# Editing a minibinder against a DUF4125 protein

The target, a DUF4125 domain-containing protein from Peptoniphilus, or possibly one domain of it: MKFDSTSKKRDETLKKIVISEWKFFTNVNNLGKRAFCQDDSFTFIYSRLCYWNIYNDIILTSYLNDLISAKKDNRNLITEKYAYMMQYTDPKYFSKIKNNLPYISKDKDILVNSIMAIYLAWEEDIRKNNPEILDNKRDLYNSTNSTANTSIEYYFKGELYSYSETTLKLISKYYISAYQKGINLVEKNLKFLKDK

The starting binder, 86 residues long: MDISNMTEEEQLEAQVDKLLRIIKRLQSGSSSDSEDDRREVVSPFRKSLRRIVRELESSDGSPMEAIILFPFIFDLIIILYLLENN

In silico complex, binder last:
Amino acid sequence: MKFDSTSKKRDETLKKIVISEWKFFTNVNNLGKRAFCQDDSFTFIYSRLCYWNIYNDIILTSYLNDLISAKKDNRNLITEKYAYMMQYTDPKYFSKIKNNLPYISKDKDILVNSIMAIYLAWEEDIRKNNPEILDNKRDLYNSTNSTANTSIEYYFKGELYSYSETTLKLISKYYISAYQKGINLVEKNLKFLKDK
Amino acid sequence: MDISNMTEEEQLEAQVDKLLRIIKRLQSGSSSDSEDDRREVVSPFRKSLRRIVRELESSDGSPMEAIILFPFIFDLIIILYLLENN
């Protein structure tokens, strides 16, 4: 069990993460038009806190360092996340920001694909336990219905490509451990969104 | 948020502190505080997500518009879950 000072340090790390991400997010250039969500700090911060809260402290510290390094290098990690998401669906926007993106090493690709395999297994388990999802928004969420270009797969791949290799190694180890223990981290995240 | 006497940065920090406390209470499963937390935070959050879904659905169906309209949401499975469970 962690002491209270460790929990306080974790909270400060989480706060620094989501505030830094918010500042990046509100400055993302959407081809000249702001999305309404770029003015909604509440929705952004809550969703990001729910996401990051599922991770252990060493991952959080590693990601905070990624954000700090990006800022020092005049990079915007949220822009990079969306660029990786959009490379197949908006190549025009991708070409405007392509030169600011780090190259994706072979090792990074291997890490991302390893994490994605576990994520997709968790997503499939959720869909099996909630069959109504298949009936209502099949094309939007059904990664087995099409290519690796589905919006769900694009969003999370883009997220992962924005992380450093160090952070990806830590996440990969964490995902493997959770999977072996029967813990579904996607499901754990969803519990913060239930009304009841 | 009733934080009218604070700087913009102080308002963000207070918002994060409040939301962190709410997440921790939801994790612990406290029944009375959880009811207030759901009303104050989760219900408005779900309302904002439903608005995002409505705007995605009102587009001409272009996958590019869907991605652009929803660039900060990191996991569309949450959106799909909310659609199914209203």

The site is mostly helical. Binder helix 1 lies along target I19, I45 and L49, helix 2 crosses target F42, T43 and Y46, and helix 3 reaches target F25, Y82 and L193. All structures here are predictions, and every outcome comes from a computed assessment of the interface, with no affinity measured.

Each step edits the parent sequence, the best design so far, and is compared with it. Edited positions always belong to the binder.

## Helix 3 and the helix 1 face

Step 1 is E65A+F70R, both in helix 3. E65 has no steady target contact, and F70 only grazes target Y155. The pair outperforms the start in silico and becomes the parent sequence. A65 still makes no steady contact, while R70 brushes target T144 through T147 and Y155. Arginine may suit this polar patch, but the pose also shifts, and neither edit can be credited alone.

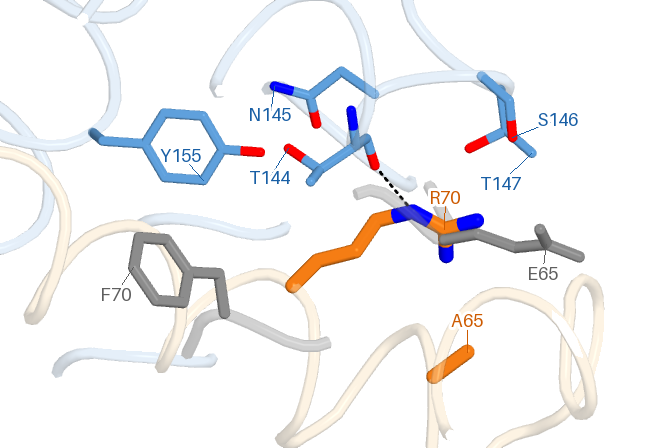
F70R and E65A with target T144 to T147 and Y155, with old side chains gray, new ones orange and target residues blue. In every panel, a dashed line is a polar contact in that particular model; the description keeps to bonds found in a majority of the models.

Step 2 tries L19F+F74Y+L76F. In helix 1, L19 packs against target F42, I45 and Y46. In helix 3, F74 touches target M85, I152, Y155 and F156, and L76 skims target T43 and S47. The variant is less likely to bind, by the model. F19 adds target L49 and F76 settles on target T43, but Y74 keeps only target I152. Its hydroxyl may fit poorly among those largely nonpolar neighbors.

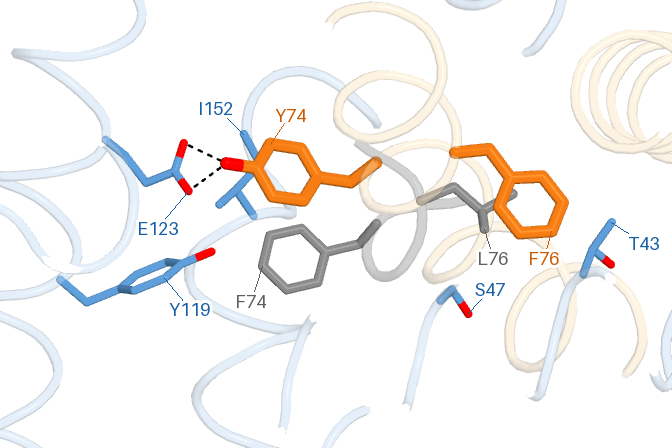
F74Y and L76F with target T43, S47, Y119, E123 and I152, the old binder laid onto the new pose.

Step 3 combines E13L+L20I+I68M. Helix 1 residue E13 touches target K15 and I19, and L20 touches target D11 and L49, while I68 in helix 3 meets target F25, V28 and Q38. The prediction hardly moves, so the parent sequence stays. L13 loses target K15 and I20 loses target D11, whereas M68 adds target Y82. These changes may offset one another.

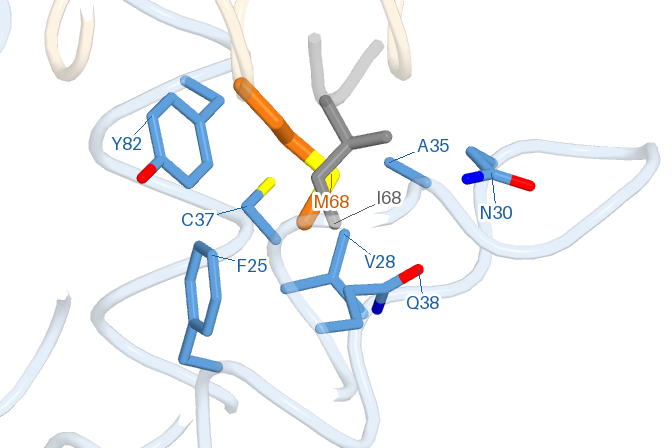
I68M with target F25, V28, N30, A35, C37, Q38 and Y82.

## Around binder positions 56 and 67

In step 4, L56V+I67V shortens two side chains. L56 in helix 2 rests on target T144, and I67 in helix 3 on target N30, L31, M86 and Y93. Together the edits are expected to hurt, and they are dropped. The pose shifts, V56 has no steady partner, and V67 touches only target M86 and D90. Lost nonpolar reach is a plausible cause.

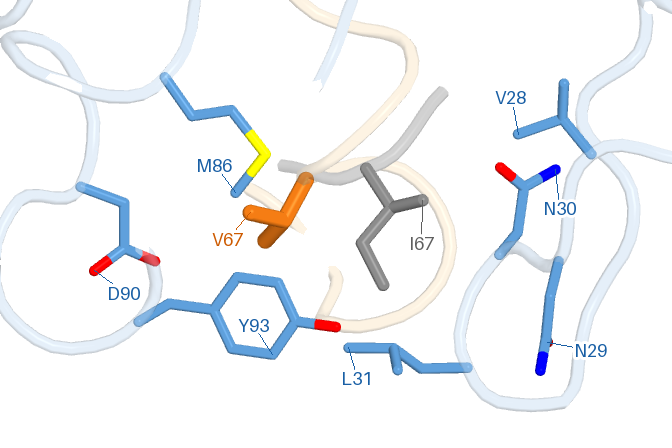
I67V with target V28, N29, N30, L31, M86, D90 and Y93.

Step 5 makes Q15I+L56N+R70T. Q15 in helix 1 hydrogen-bonds to target S41 and packs on target F42, L56 touches target T144, and R70 brushes the patch around it. This variant underperforms in silico and is set aside. In a shifted pose, I15 cannot form the hydrogen bond, and neither N56 nor T70 holds a steady contact. Any of these losses could matter.

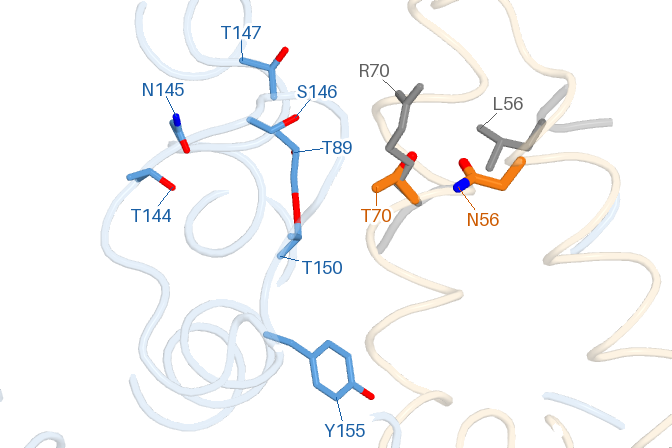
R70T and L56N with target T89, T144 to T147, T150 and Y155.

Step 6 pairs Q27R+I67V. Q27 in helix 1 hydrogen-bonds to target N53 and lies against target F192, and I67 sits as before. By the model, binding becomes less likely, leaving the parent sequence unchanged. R27 keeps target F192 but loses the hydrogen bond, and V67 retains only target M86. The similar result in step 4 suggests, without proving it, that valine is too short in this arrangement.

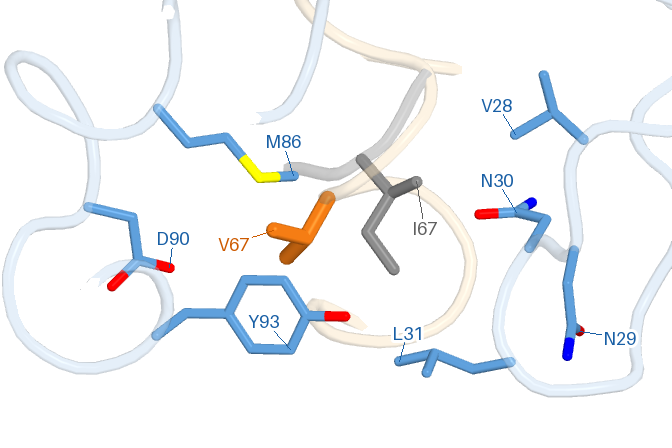
I67V with target V28 to L31, M86, D90 and Y93.

## The target stretch from F25 to Y46

Step 7 brings together Q27R+E55Q+I68M. Q27 meets target N53 and F192, and I68 meets target F25, V28 and Q38. E55 in helix 2 touches target A35 and hydrogen-bonds to the backbone of target F36. The trio is expected to help, and all three edits carry forward.

R27 again keeps only target F192. Q55 adds a hydrogen bond to the backbone of target R34, and M68 adds target A35 and Y82. Glutamine can donate to a backbone carbonyl, and flexible methionine can follow an uneven surface. E55Q is the only edit not tried earlier, but the others now have different partners, so the credit is unresolved.

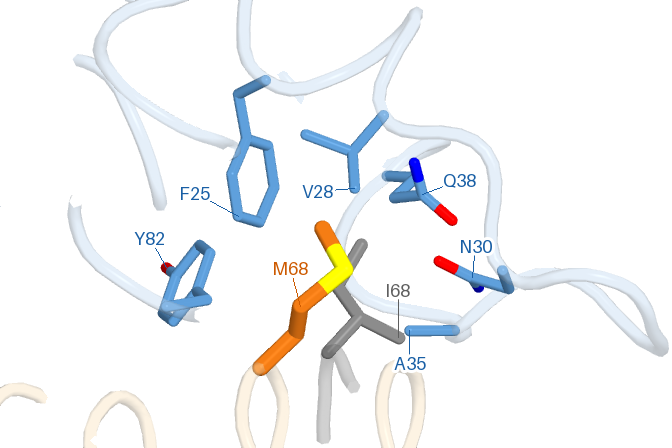
I68M with target F25, V28, N30, A35, Q38 and Y82.

Step 8 is G29F+F45H. Loop residue G29 is barely in reach of target K196, and F45 in helix 2 packs against target F42, T43 and Y46. The model finds this variant far less likely to bind, and it is discarded. F29 finds no steady partner and H45 keeps the same neighbors, so contacts do not explain the drop. A polar ring may suit this aromatic patch poorly, or the loop may need glycine's flexibility.

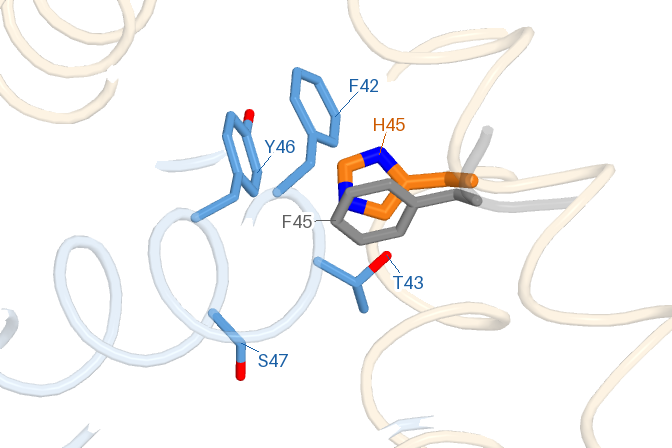
F45H with target F42, T43, Y46 and S47.

Step 9 tests R27Q+F45L+A65H. R27 rests on target F192, F45 on the same patch as before, and A65 on target N30. The result is level in silico, and the parent sequence stands. Q27 and L45 keep their predecessors' partners, while H65 instead touches target A35 and hydrogen-bonds to the backbone of target R34. Position 45 thus seems able to do without a ring when its side chain stays hydrophobic.

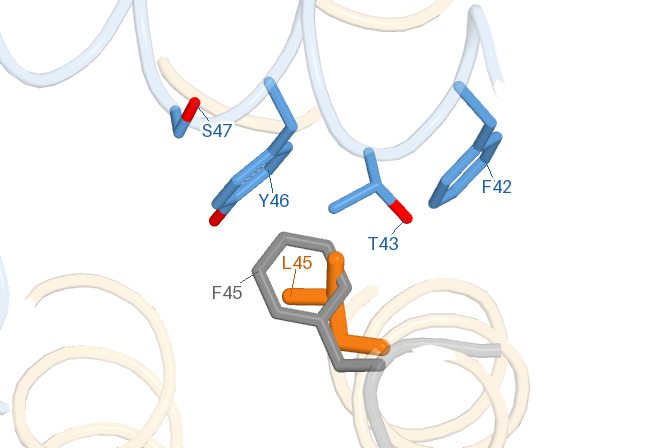
F45L with target F42, T43, Y46 and S47.

## The binder's C-terminal end and helix 1

Step 10 introduces S48Q+D75A+L82T. S48 in helix 2 hydrogen-bonds to target D40. In helix 3, D75 grazes target S47, and L82 packs on target L193 and K194. The variant underperforms by a wide margin in silico and is not kept. Q48 preserves the hydrogen bond and adds target F36, A75 still grazes target S47, and T82 loses target K194. Small, polar threonine may cover the target's leucine poorly, though crowding by Q48 or the loss of aspartate could also contribute.

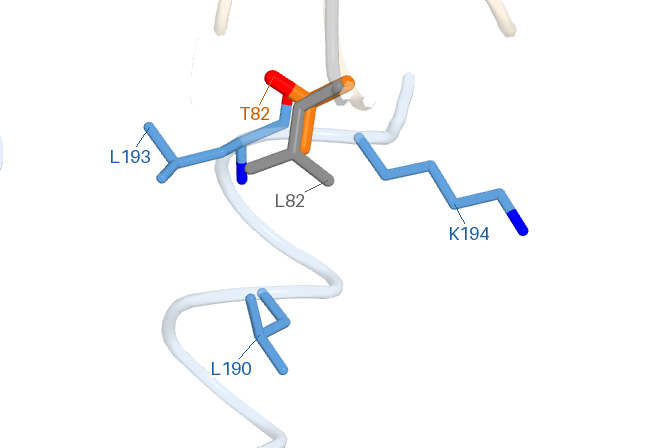
L82T with target L190, L193 and K194.

Step 11 is K24E+N86S. K24 in helix 1 forms a salt bridge with target D11, and the terminal N86 lightly touches target K194. The model sees no real difference, so neither edit is adopted. E24 loses the bridge, and S86 skims target K194 and D195. That the charge reversal is tolerated suggests the bridge contributes little.

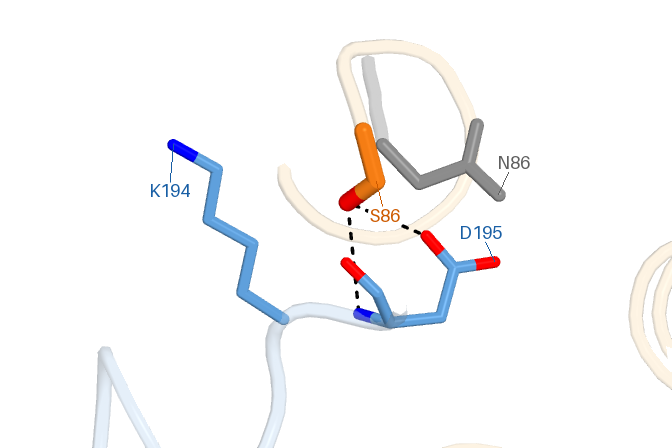
N86S with target K194 and D195.

Step 12 applies L19E+D75N+I78M. L19 packs on target F42, I45 and Y46, D75 grazes target S47, and I78 in helix 3 touches target K137. Binding looks about as likely as before, by the model, and the parent sequence remains. E19 keeps the same neighbors and adds a hydrogen bond to the backbone of target Y46. N75 still grazes target S47, and M78 adds target L190. Glutamate's methylene groups may replace some of leucine's packing.

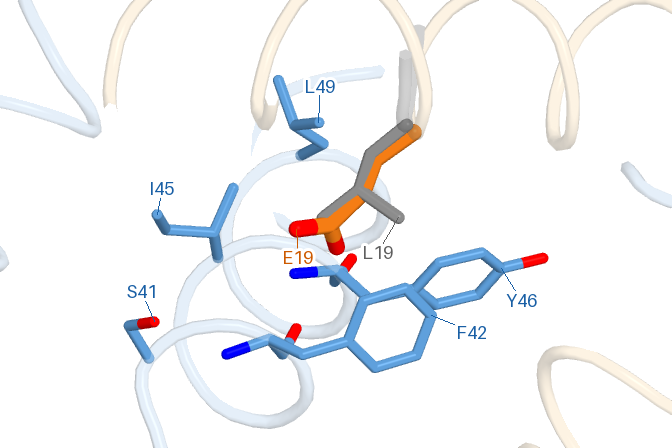
L19E with target S41, F42, I45, Y46 and L49.

Step 13 makes K24R+N85Q. K24 pairs with target D11, and N85 in helix 3 has no steady contact. These edits are expected neither to help nor to hurt, and are left out. R24 keeps the salt bridge and Q85 just reaches target K194, as fits conservative changes at the margins.

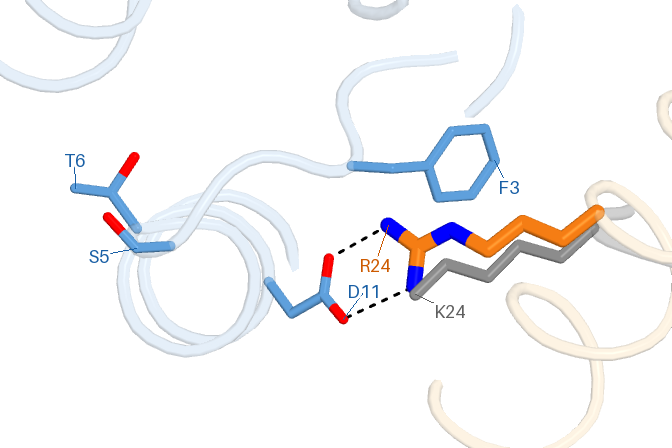
K24R with target F3, S5, T6 and D11.

## Around target D40 and Y82

Step 14 replaces two prolines with P44H+P71D. P44 in helix 2 touches target F42, and P71 in helix 3 touches target Y155. The pair outperforms the parent sequence in silico and takes its place. Both old contacts survive. H44 adds a hydrogen bond to target D40, while D71 forms a salt bridge with target K81 and both hydrogen-bonds to and packs on target Y82. Polar partners that proline cannot engage offer a likely reason, and removing proline may also relax the helices. Neither edit is tested alone.

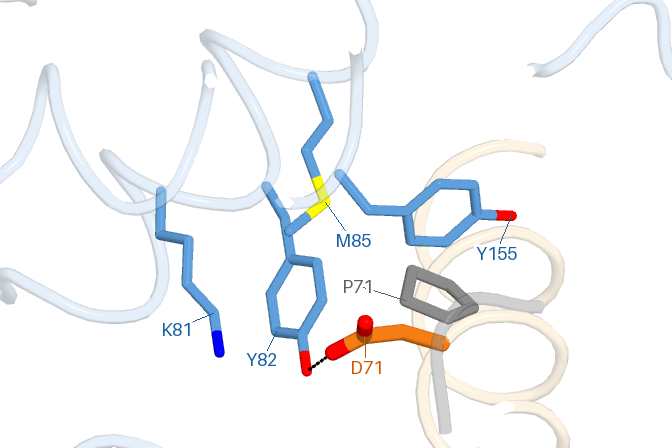
P71D with target K81, Y82, M85 and Y155.

Step 15 tries L49K+I67V+Y81W. Binder L49 in helix 2 has no steady target contact, I67 now lies against target Y82, M85, M86 and Y155, and Y81 in helix 3 touches target I133. The computed outcome is much the same, so nothing carries forward. K49 also lacks a steady partner, V67 keeps only the target's two methionines, and W81 adds target E132. Valine may be better tolerated now that the surroundings of position 67 have changed, or tryptophan may compensate.

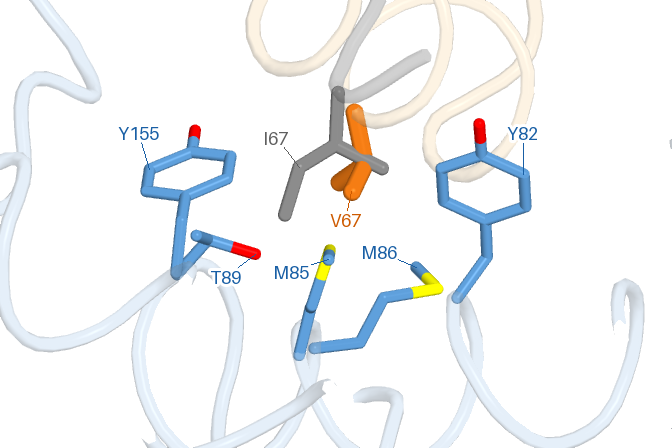
I67V with target Y82, M85, M86, T89 and Y155.

Step 16 applies I67V+Y81W alone, replacing the same contacts around target M86 and I133. It too ties with the parent sequence in silico and is not adopted. V67 again holds target M85 and M86, and W81 touches target I133 and N136. Comparison with step 15 suggests that L49K has little effect.

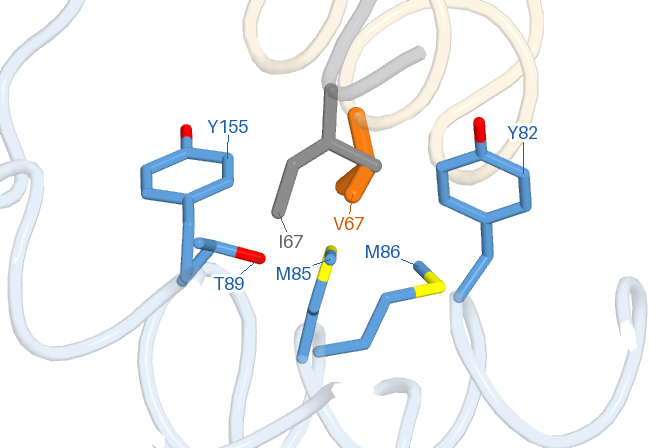
I67V with target Y82, M85, M86, T89 and Y155.

## The whole interface

The best design comes from step 14 and carries Q27R+P44H+E55Q+E65A+I68M+F70R+P71D. By the model, it is far more likely to bind than the start, and its interface is predicted with confidence.

Its sequence: MDISNMTEEEQLEAQVDKLLRIIKRLRSGSSSDSEDDRREVVSHFRKSLRRIVRQLESSDGSPMAAIMLRDFIFDLIIILYLLENN

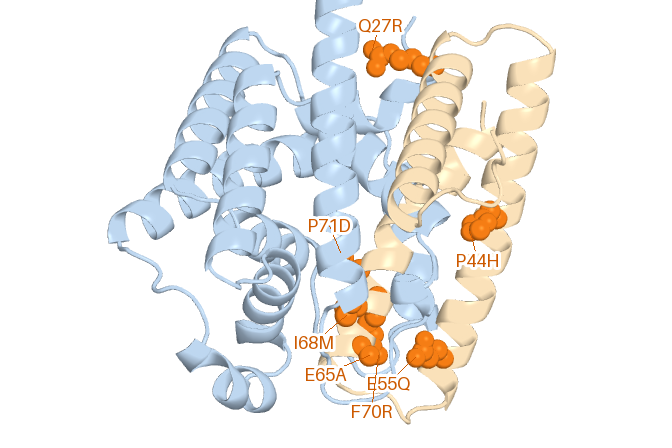
The final complex, with the target pale blue, the binder pale orange and side chains that differ from the start as orange spheres.

The predictions favor hydrophobic side chains at the center of the site: phenylalanine or leucine at binder 45 against target F42 and Y46, methionine or isoleucine at 68 against target F25 and V28, phenylalanine at 74 by target I152, and leucine at 82 on target L193. Binder V16, I23 and F72 also pack into the interface, but were never varied.

Around that packing, the favored design places polar groups beside matching partners: binder H44 and S48 at target D40, Q55 at the backbone of target R34 and F36, and D71 at target K81 and Y82. Binder positions 24, 49, 85 and 86 appear permissive.

The predictions argue against polar replacements at binder 45, 74 and 82, a bulky residue at 29, and shortening L56, while valine at 67 seems to depend on context. Each of these cautions rests on edits made in combination.